Researcher: The target is a carrier domain-containing protein from Streptomyces, possibly just one domain of it: MSDASPTEKDSLTLVADIWCEVLELPEVGEDDNFFDLGGQSLLLQSVQAAIARRTGRHVELIDLFDHPTVRALARHLDSGSTPRPAARRRSTAGRLGGRRAALGGGTGE

The starting design is a 74-residue minibinder: SRKDRLIAFAEAFLDDVKEAIKKGAPKETLEIALEQIERLMRRLKKYADDEEVKRLLRELRKYRERLERIINNQ

Predicted complex (target, then binder):
């Protein structure tokens, strides 16, 4: 019952929960691409704010952009491994579906 | 390189801003975009002798001004 708090599994749960909140989806898969789910780069500020609020960690928007799956971002949070940005394959596919106007919930940074 | 990553991010971000304006995004969304454009311009200024960066800064300035007008008109 010690402080065996967040590890790899907890980072996956954390990221998935944040993405569900930001994208207004009931669930997301670990290998789903944020931008394919209807996300866009403007929503990454909301993801950044949620990470900071829940963990106190600051993740740059460009690093969020470069790790566009739940799994990729969770691994980035846990290890700081040299990124292999998947976002470069699909960065322009973040075409806004127009349904998520909740982008403006965060404080500007 | 860090410069190249920043250029790629700024280009993708501008594309999303253009779409948001075209689709009539809410005011809060446009305010976030404006703040990020200003931050990107600050970061890109370090590379202002690069021709691609010069062009990108002009585009960012153009959309900063356009967003300011839209936000001020409601």
């Amino acid at each position: 019952m010690s402080d065996a708090s967040p590890t790899e599994k907890d980072s996956l749960t954390l990221v998935a929960d944040i993405w569900c909140e930001v994208l207004e989806l009931p669930e997301v898969g670990e290998d789903d691409n944020f931008f394919d789910l209807g996300g866009q780069s403007l929503l990454l500020q909301s993801v950044q704010a949620a990470i900071a609020r829940r963990t106190g960690r600051h993740v740059e928007l460009i690093d969020l952009f470069d790790h566009p799956t739940v799994r990729a971002l969770a691994r980035h949070l846990d290890s700081g491994s040299t990124p292999r940005p998947a976002a470069r394959r699909r960065s322009t596919a973040g075409r806004l579906g127009g349904r998520r106007a909740a982008l403006g919930g965060g404080t500007g940074e | 390189s860090r410069k190249d990553r920043l250029i790629a991010f700024a280009e993708a971000f501008l594309d999303d801003v253009k779409e948001a304006i075209k689709k009539g995004a809410p005011k809060e969304t446009l305010e976030i975009a404006l703040e990020q454009i200003e931050r990107l311009m600050r970061r890109l200024k370090k590379y202002a002798d690069d021709e691609e960066v010069k062009r990108l800064l002009r585009e960012l300035r153009k959309y900063r001004e356009r967003l300011e007008r839209i936000i001020n008109n409601q």

Where do they meet?

Modeller: At a mostly helical site, where target residues L42, L44, L61, I62, F35 and F65 offer hydrophobic surface among the polar Q40, S41, Q45, E60, D63 and D66. The binder's first helix contributes R5, F9, A12, F13 and D16, and its second I32, Q36 and R43. All structures and binding changes here are computed predictions, not measurements.

Researcher: Each step makes swaps in the template, the best binder so far. What does D16E+E28D+I32Q do?

Modeller: Predicted affinity decreases, and the variant cannot be placed reliably. In the template, D16 hydrogen-bonds to target S41, I32 rests against target Q45, and E28 has no steady partner. Glutamate may be too long for the S41 bonds, but the three swaps cannot be separated.

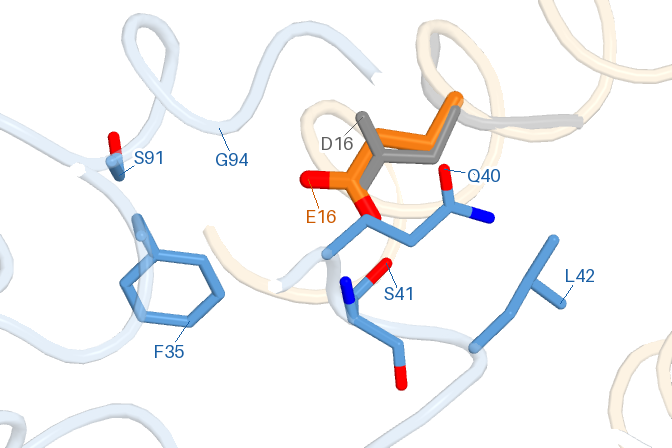
D16E laid onto the earlier pose near target Q40, S41 and L42, with the old side chain gray, the new one orange and target residues blue. These views use one predicted model apiece and draw its polar contacts as dashes; some don't hold up in repeat predictions, and the text doesn't count them.

Researcher: And R39Y, on the second helix?

Modeller: Predicted binding is much stronger. The arginine had no steady contact, whereas tyrosine lies against target L61 and hydrogen-bonds to E60 and the I62 backbone. A ring with a polar tip seems well suited to this mixed surface. The pose also shifts: binder F9 reaches target L44, and binder E35 and Q36 bond to Q45 and the S41 backbone, respectively. This becomes the template.

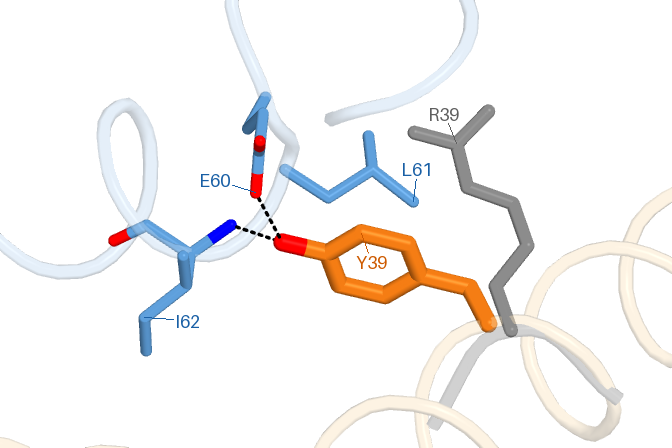
R39Y beside target E60, L61 and I62, with the old binder laid onto the new pose.

Researcher: What about A12H+I32T?

Modeller: The modelled interface improves, so both swaps carry forward. Alanine reached only target F65, while histidine meets F35 as well, and threonine keeps the contact with target Q45. The extra aromatic contact is a plausible cause, though neither swap appears alone.

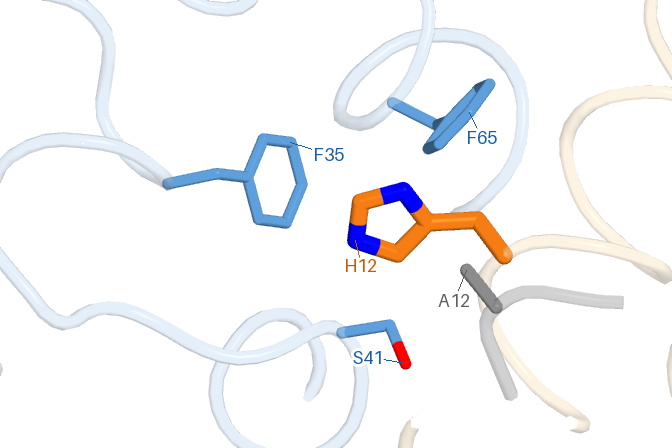
A12H with target F35, S41 and F65.

Researcher: How does H12R+D16Y fare?

Modeller: It scores far below the template, with no dependable pose. It replaces both the ring against the target's phenylalanines and the small carboxylate bonded to target S41. Either bulky replacement might fit poorly.

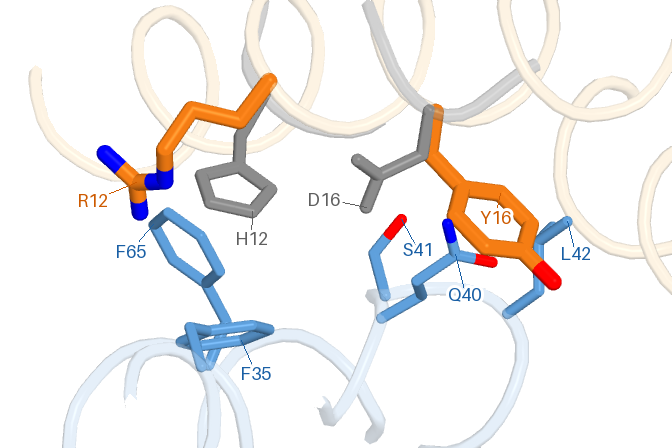
H12R+D16Y laid onto the earlier pose near target F35, Q40, S41 and F65.

Researcher: What happens with Y39V?

Modeller: Predicted affinity decreases sharply. Valine holds none of tyrosine's contacts with target E60, L61 and I62, presumably because it is short and has no hydroxyl. The pose moves, and binder E35 and Q36 lose their bonds to Q45 and S41. Tyrosine stays.

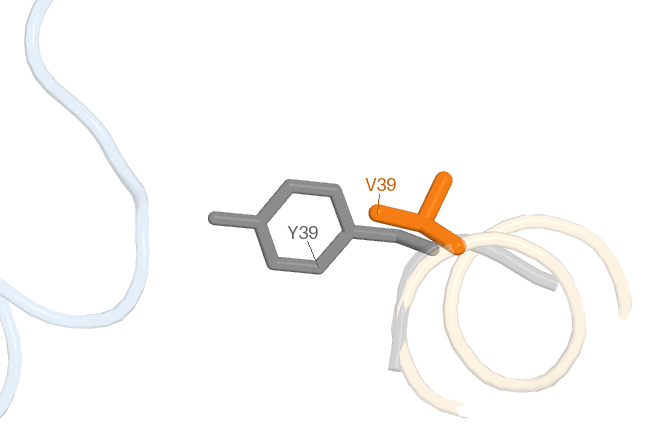
Y39V, with the old binder laid onto the new pose and no target residue close enough to draw.

Researcher: And A8S, on the first helix?

Modeller: Predicted binding is essentially unchanged, and the template keeps alanine. Both residues only graze target F65, so the added hydroxyl seems to have little to do.

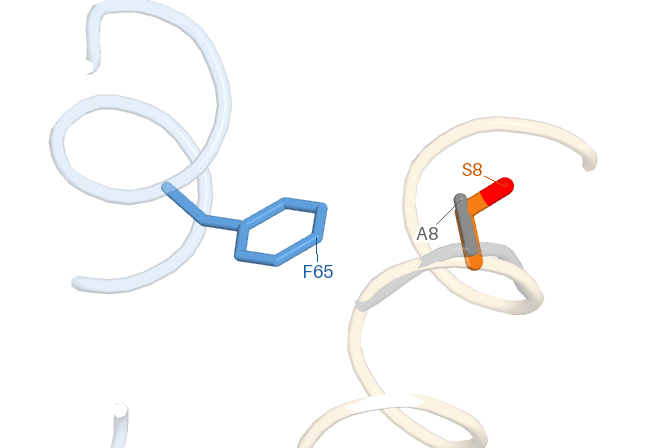
A8S beside target F65.

Researcher: What does L6F+D16Q give?

Modeller: The modelled interface deteriorates badly. Phenylalanine contacts target I62, as leucine did. Glutamine stays against target Q40 but drops aspartate's hydrogen bonds to the S41 side chain and backbone. Binder H12 picks up a bond to S41, apparently without compensating. I suspect position 16, though L6F may contribute.

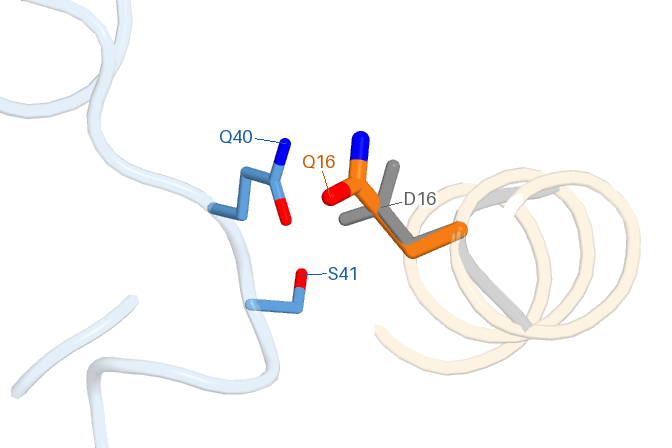
D16Q near target Q40 and S41, with the old binder laid onto the new pose.

Researcher: How about T32L+E35T+Y39I?

Modeller: Predicted binding is far weaker. Leucine only brushes target Q45, threonine loses glutamate's bond to it, and isoleucine finds no steady partner. As the pose shifts, binder F9 leaves target L44 and binder Q36 loses its bonds to the target backbone. Given the valine result, removing Y39 could explain much of this.

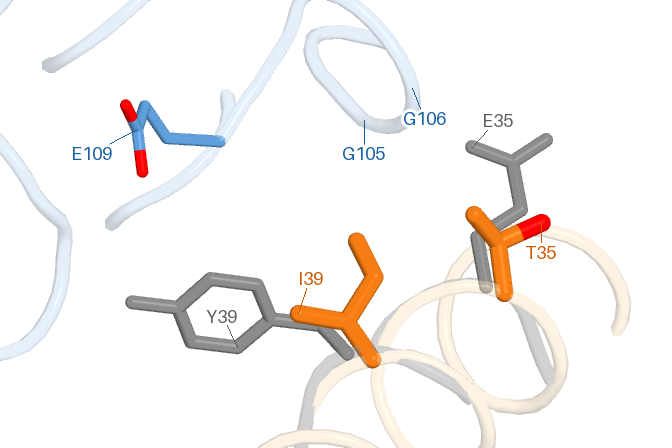
Y39I and E35T with target G105, G106 and E109, the old binder laid onto the new pose.

Researcher: What comes of R5H+Q36Y?

Modeller: It scores about level with the template, which stays. Tyrosine extends glutamine's bonds with the target's S41 and L42 backbone to L44 and Q45. Histidine trades arginine's salt bridge with target D66 for a hydrogen bond and loses I62, while binder D16 leaves target Q40. Gains and losses may cancel.

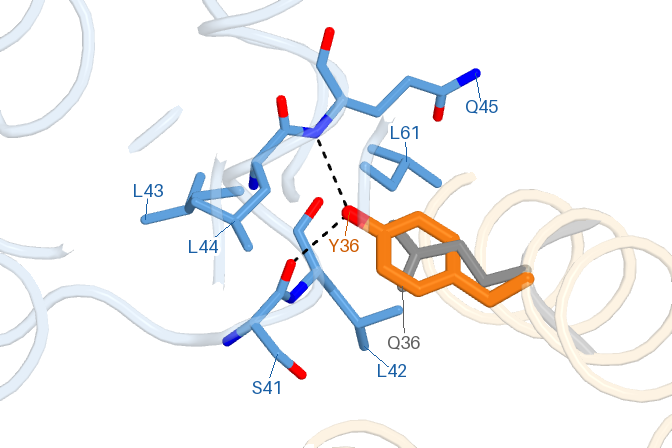
Q36Y among target S41, L42, L44, Q45 and L61, with the old binder laid onto the new pose.

Researcher: And F9I+T29D+Q36A?

Modeller: Predicted affinity decreases steeply, and the binder's placement is uncertain. In the template, F9 spans target L44, L61, I62 and F65, Q36 bonds to the target backbone, and T29 skims L42. Shrinking the first two and putting a charge near a leucine could each hurt.

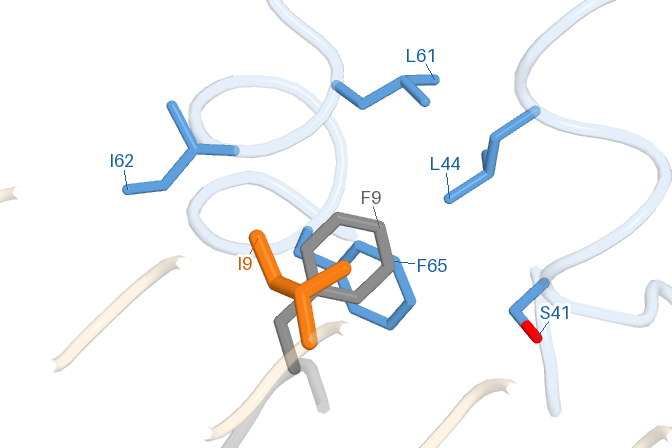
F9I with target S41, L44, L61, I62 and F65.

Researcher: What is the result of R2Y+E35N+Q36I?

Modeller: Predicted affinity increases, making this the template. Tyrosine meets target I62, where arginine had no stable contact. Asparagine gives up the bond to target Q45, and isoleucine retains L42 but loses L61 and the backbone bonds. Those hydrogen bonds appear dispensable here. Added hydrophobic contact may outweigh them, but no single swap can take the credit.

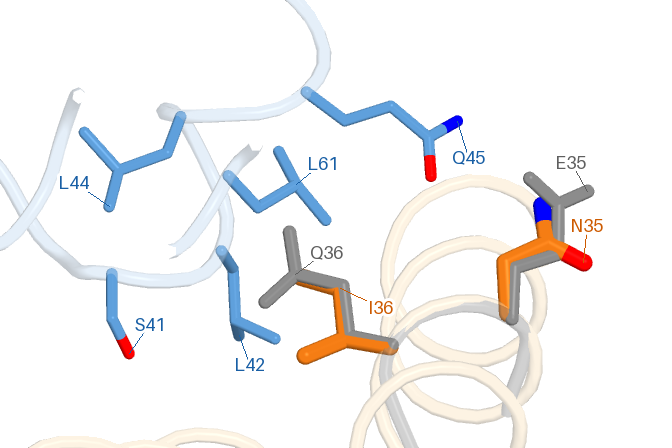
Q36I and E35N near target S41, L42, L44, Q45 and L61.

Researcher: What about H12Q+N35R+I36V?

Modeller: It scores below the template. Arginine gains a hydrogen bond to target Q45, but glutamine keeps only F65 of the target's phenylalanine pair, and valine loses L42, just brushing Q45 and L61. The lost nonpolar contacts may matter more than the new bond.

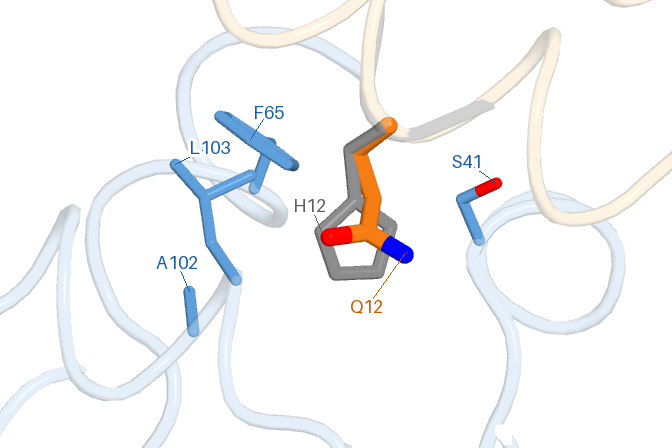
H12Q near target S41 and F65, with the old binder laid onto the new pose.

Researcher: And H12N+I36H?

Modeller: The modelled interface deteriorates markedly. Asparagine bonds to target S41 and keeps F65, but loses F35. Histidine at 36 contacts target L42 and L61, though it is more polar than isoleucine. Losing F35 is common to this step and the previous one, but may not explain the size of the drop.

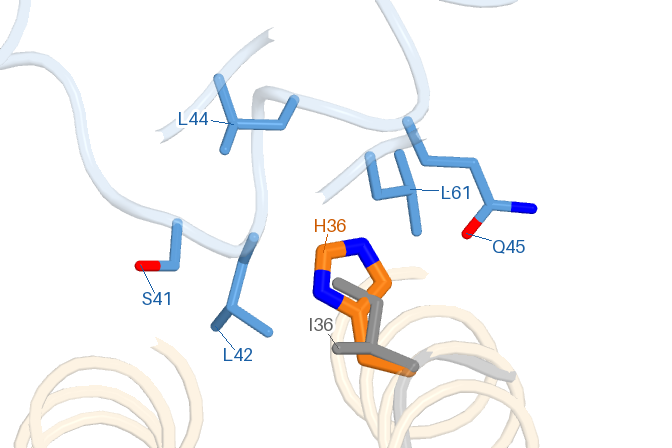
I36H among target S41, L42, L44, Q45 and L61, with the old binder laid onto the new pose.

Researcher: How does F9W do?

Modeller: Predicted binding is much weaker. Tryptophan keeps phenylalanine's hydrophobic partners and adds a bond to target S41, while binder F13, D16 and Y39 also gain contacts. However, binder R5 loses target I62 and its salt bridge to D63. The larger ring may displace its neighbours, although the contacts alone hardly account for such a fall.

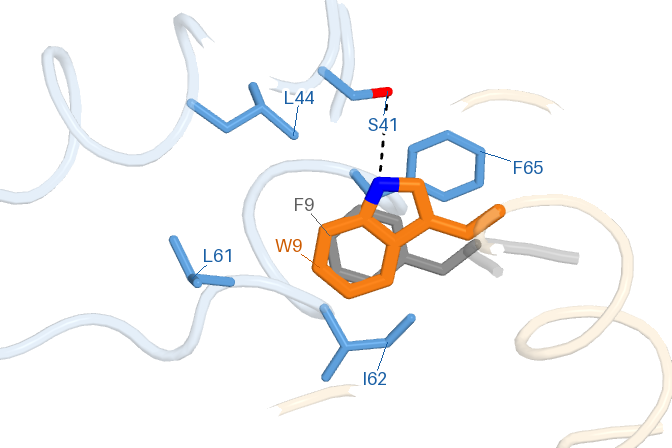
F9W with target S41, L44, L61, I62 and F65.

Researcher: What does F9E+F13Q do?

Modeller: It scores well below the template, and no trustworthy pose emerges. F9 sat in the target's hydrophobic patch and F13 against target L42. Burying charged or polar groups there would probably cost them their water with little in return.

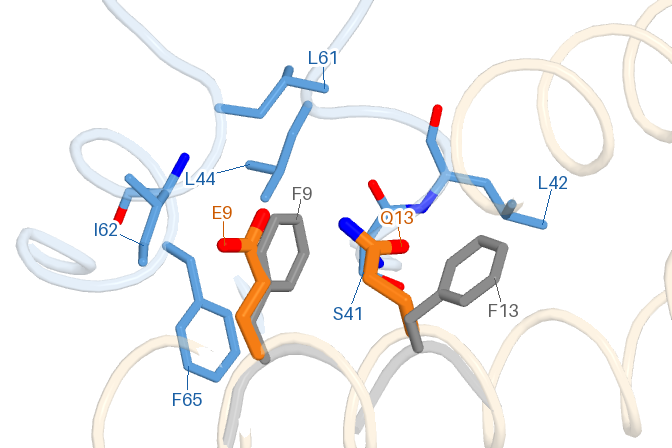
F9E+F13Q laid onto the earlier pose near target L42, L44, L61, I62 and F65.

Researcher: And D16I+I36V?

Modeller: Predicted affinity decreases greatly. Isoleucine at 16 contacts target L42 but leaves Q40, and its side chain cannot hydrogen-bond to S41. Valine moves from L42 to L61. Binder H12 and F13 gain S41, and T29 gains L42, yet these seem poor substitutes for aspartate's bonds.

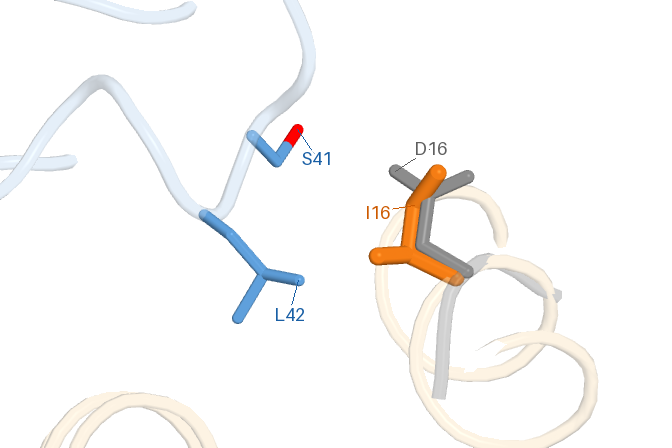
D16I near target S41 and L42, with the old binder laid onto the new pose.

Researcher: Which design is best overall?

Modeller: The one carrying R2Y+A12H+I32T+E35N+Q36I+R39Y, which scores far above the start and has a confidently predicted interface: SYKDRLIAFAEHFLDDVKEAIKKGAPKETLETALNIIEYLMRRLKKYADDEEVKRLLRELRKYRERLERIINNQ

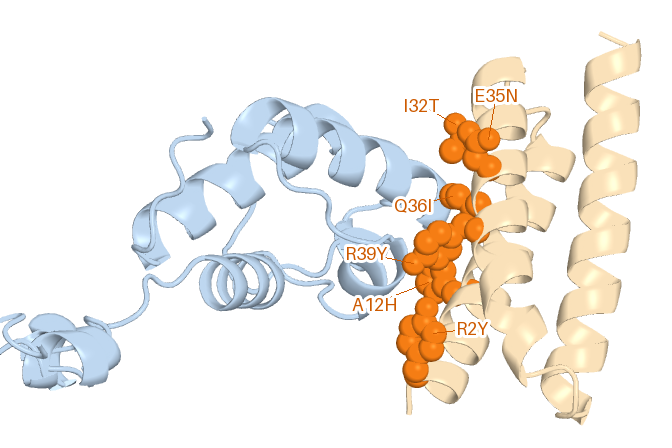
The final complex, with the target pale blue, the binder pale orange and side chains that differ from the start as orange spheres.

Researcher: So what does this target want from a binder?

Modeller: The predictions favor tyrosine at binder position 39, covering target L61 while bonding to E60 and the I62 backbone, and phenylalanine at 9 in the hydrophobic patch. Single swaps support both. With less certainty, because their swaps come in groups, they favor aspartate at 16 for target S41, histidine at 12 for F35 and F65, and hydrophobic F13 and I36 against L42.

Around that core, binder Y2 and L6 cover target I62, T32 meets Q45, R5 pairs with D63 and D66, and R43 with E60. Position 8 tolerates serine, and 36 may accept several kinds of side chain.

The predictions argue against aliphatic residues at 39, a larger, smaller or charged residue at 9, and replacing D16 or H12. Extra hydrogen bonds alone do not reliably strengthen predicted binding, and side chains that match the local shape and polarity seem to matter more.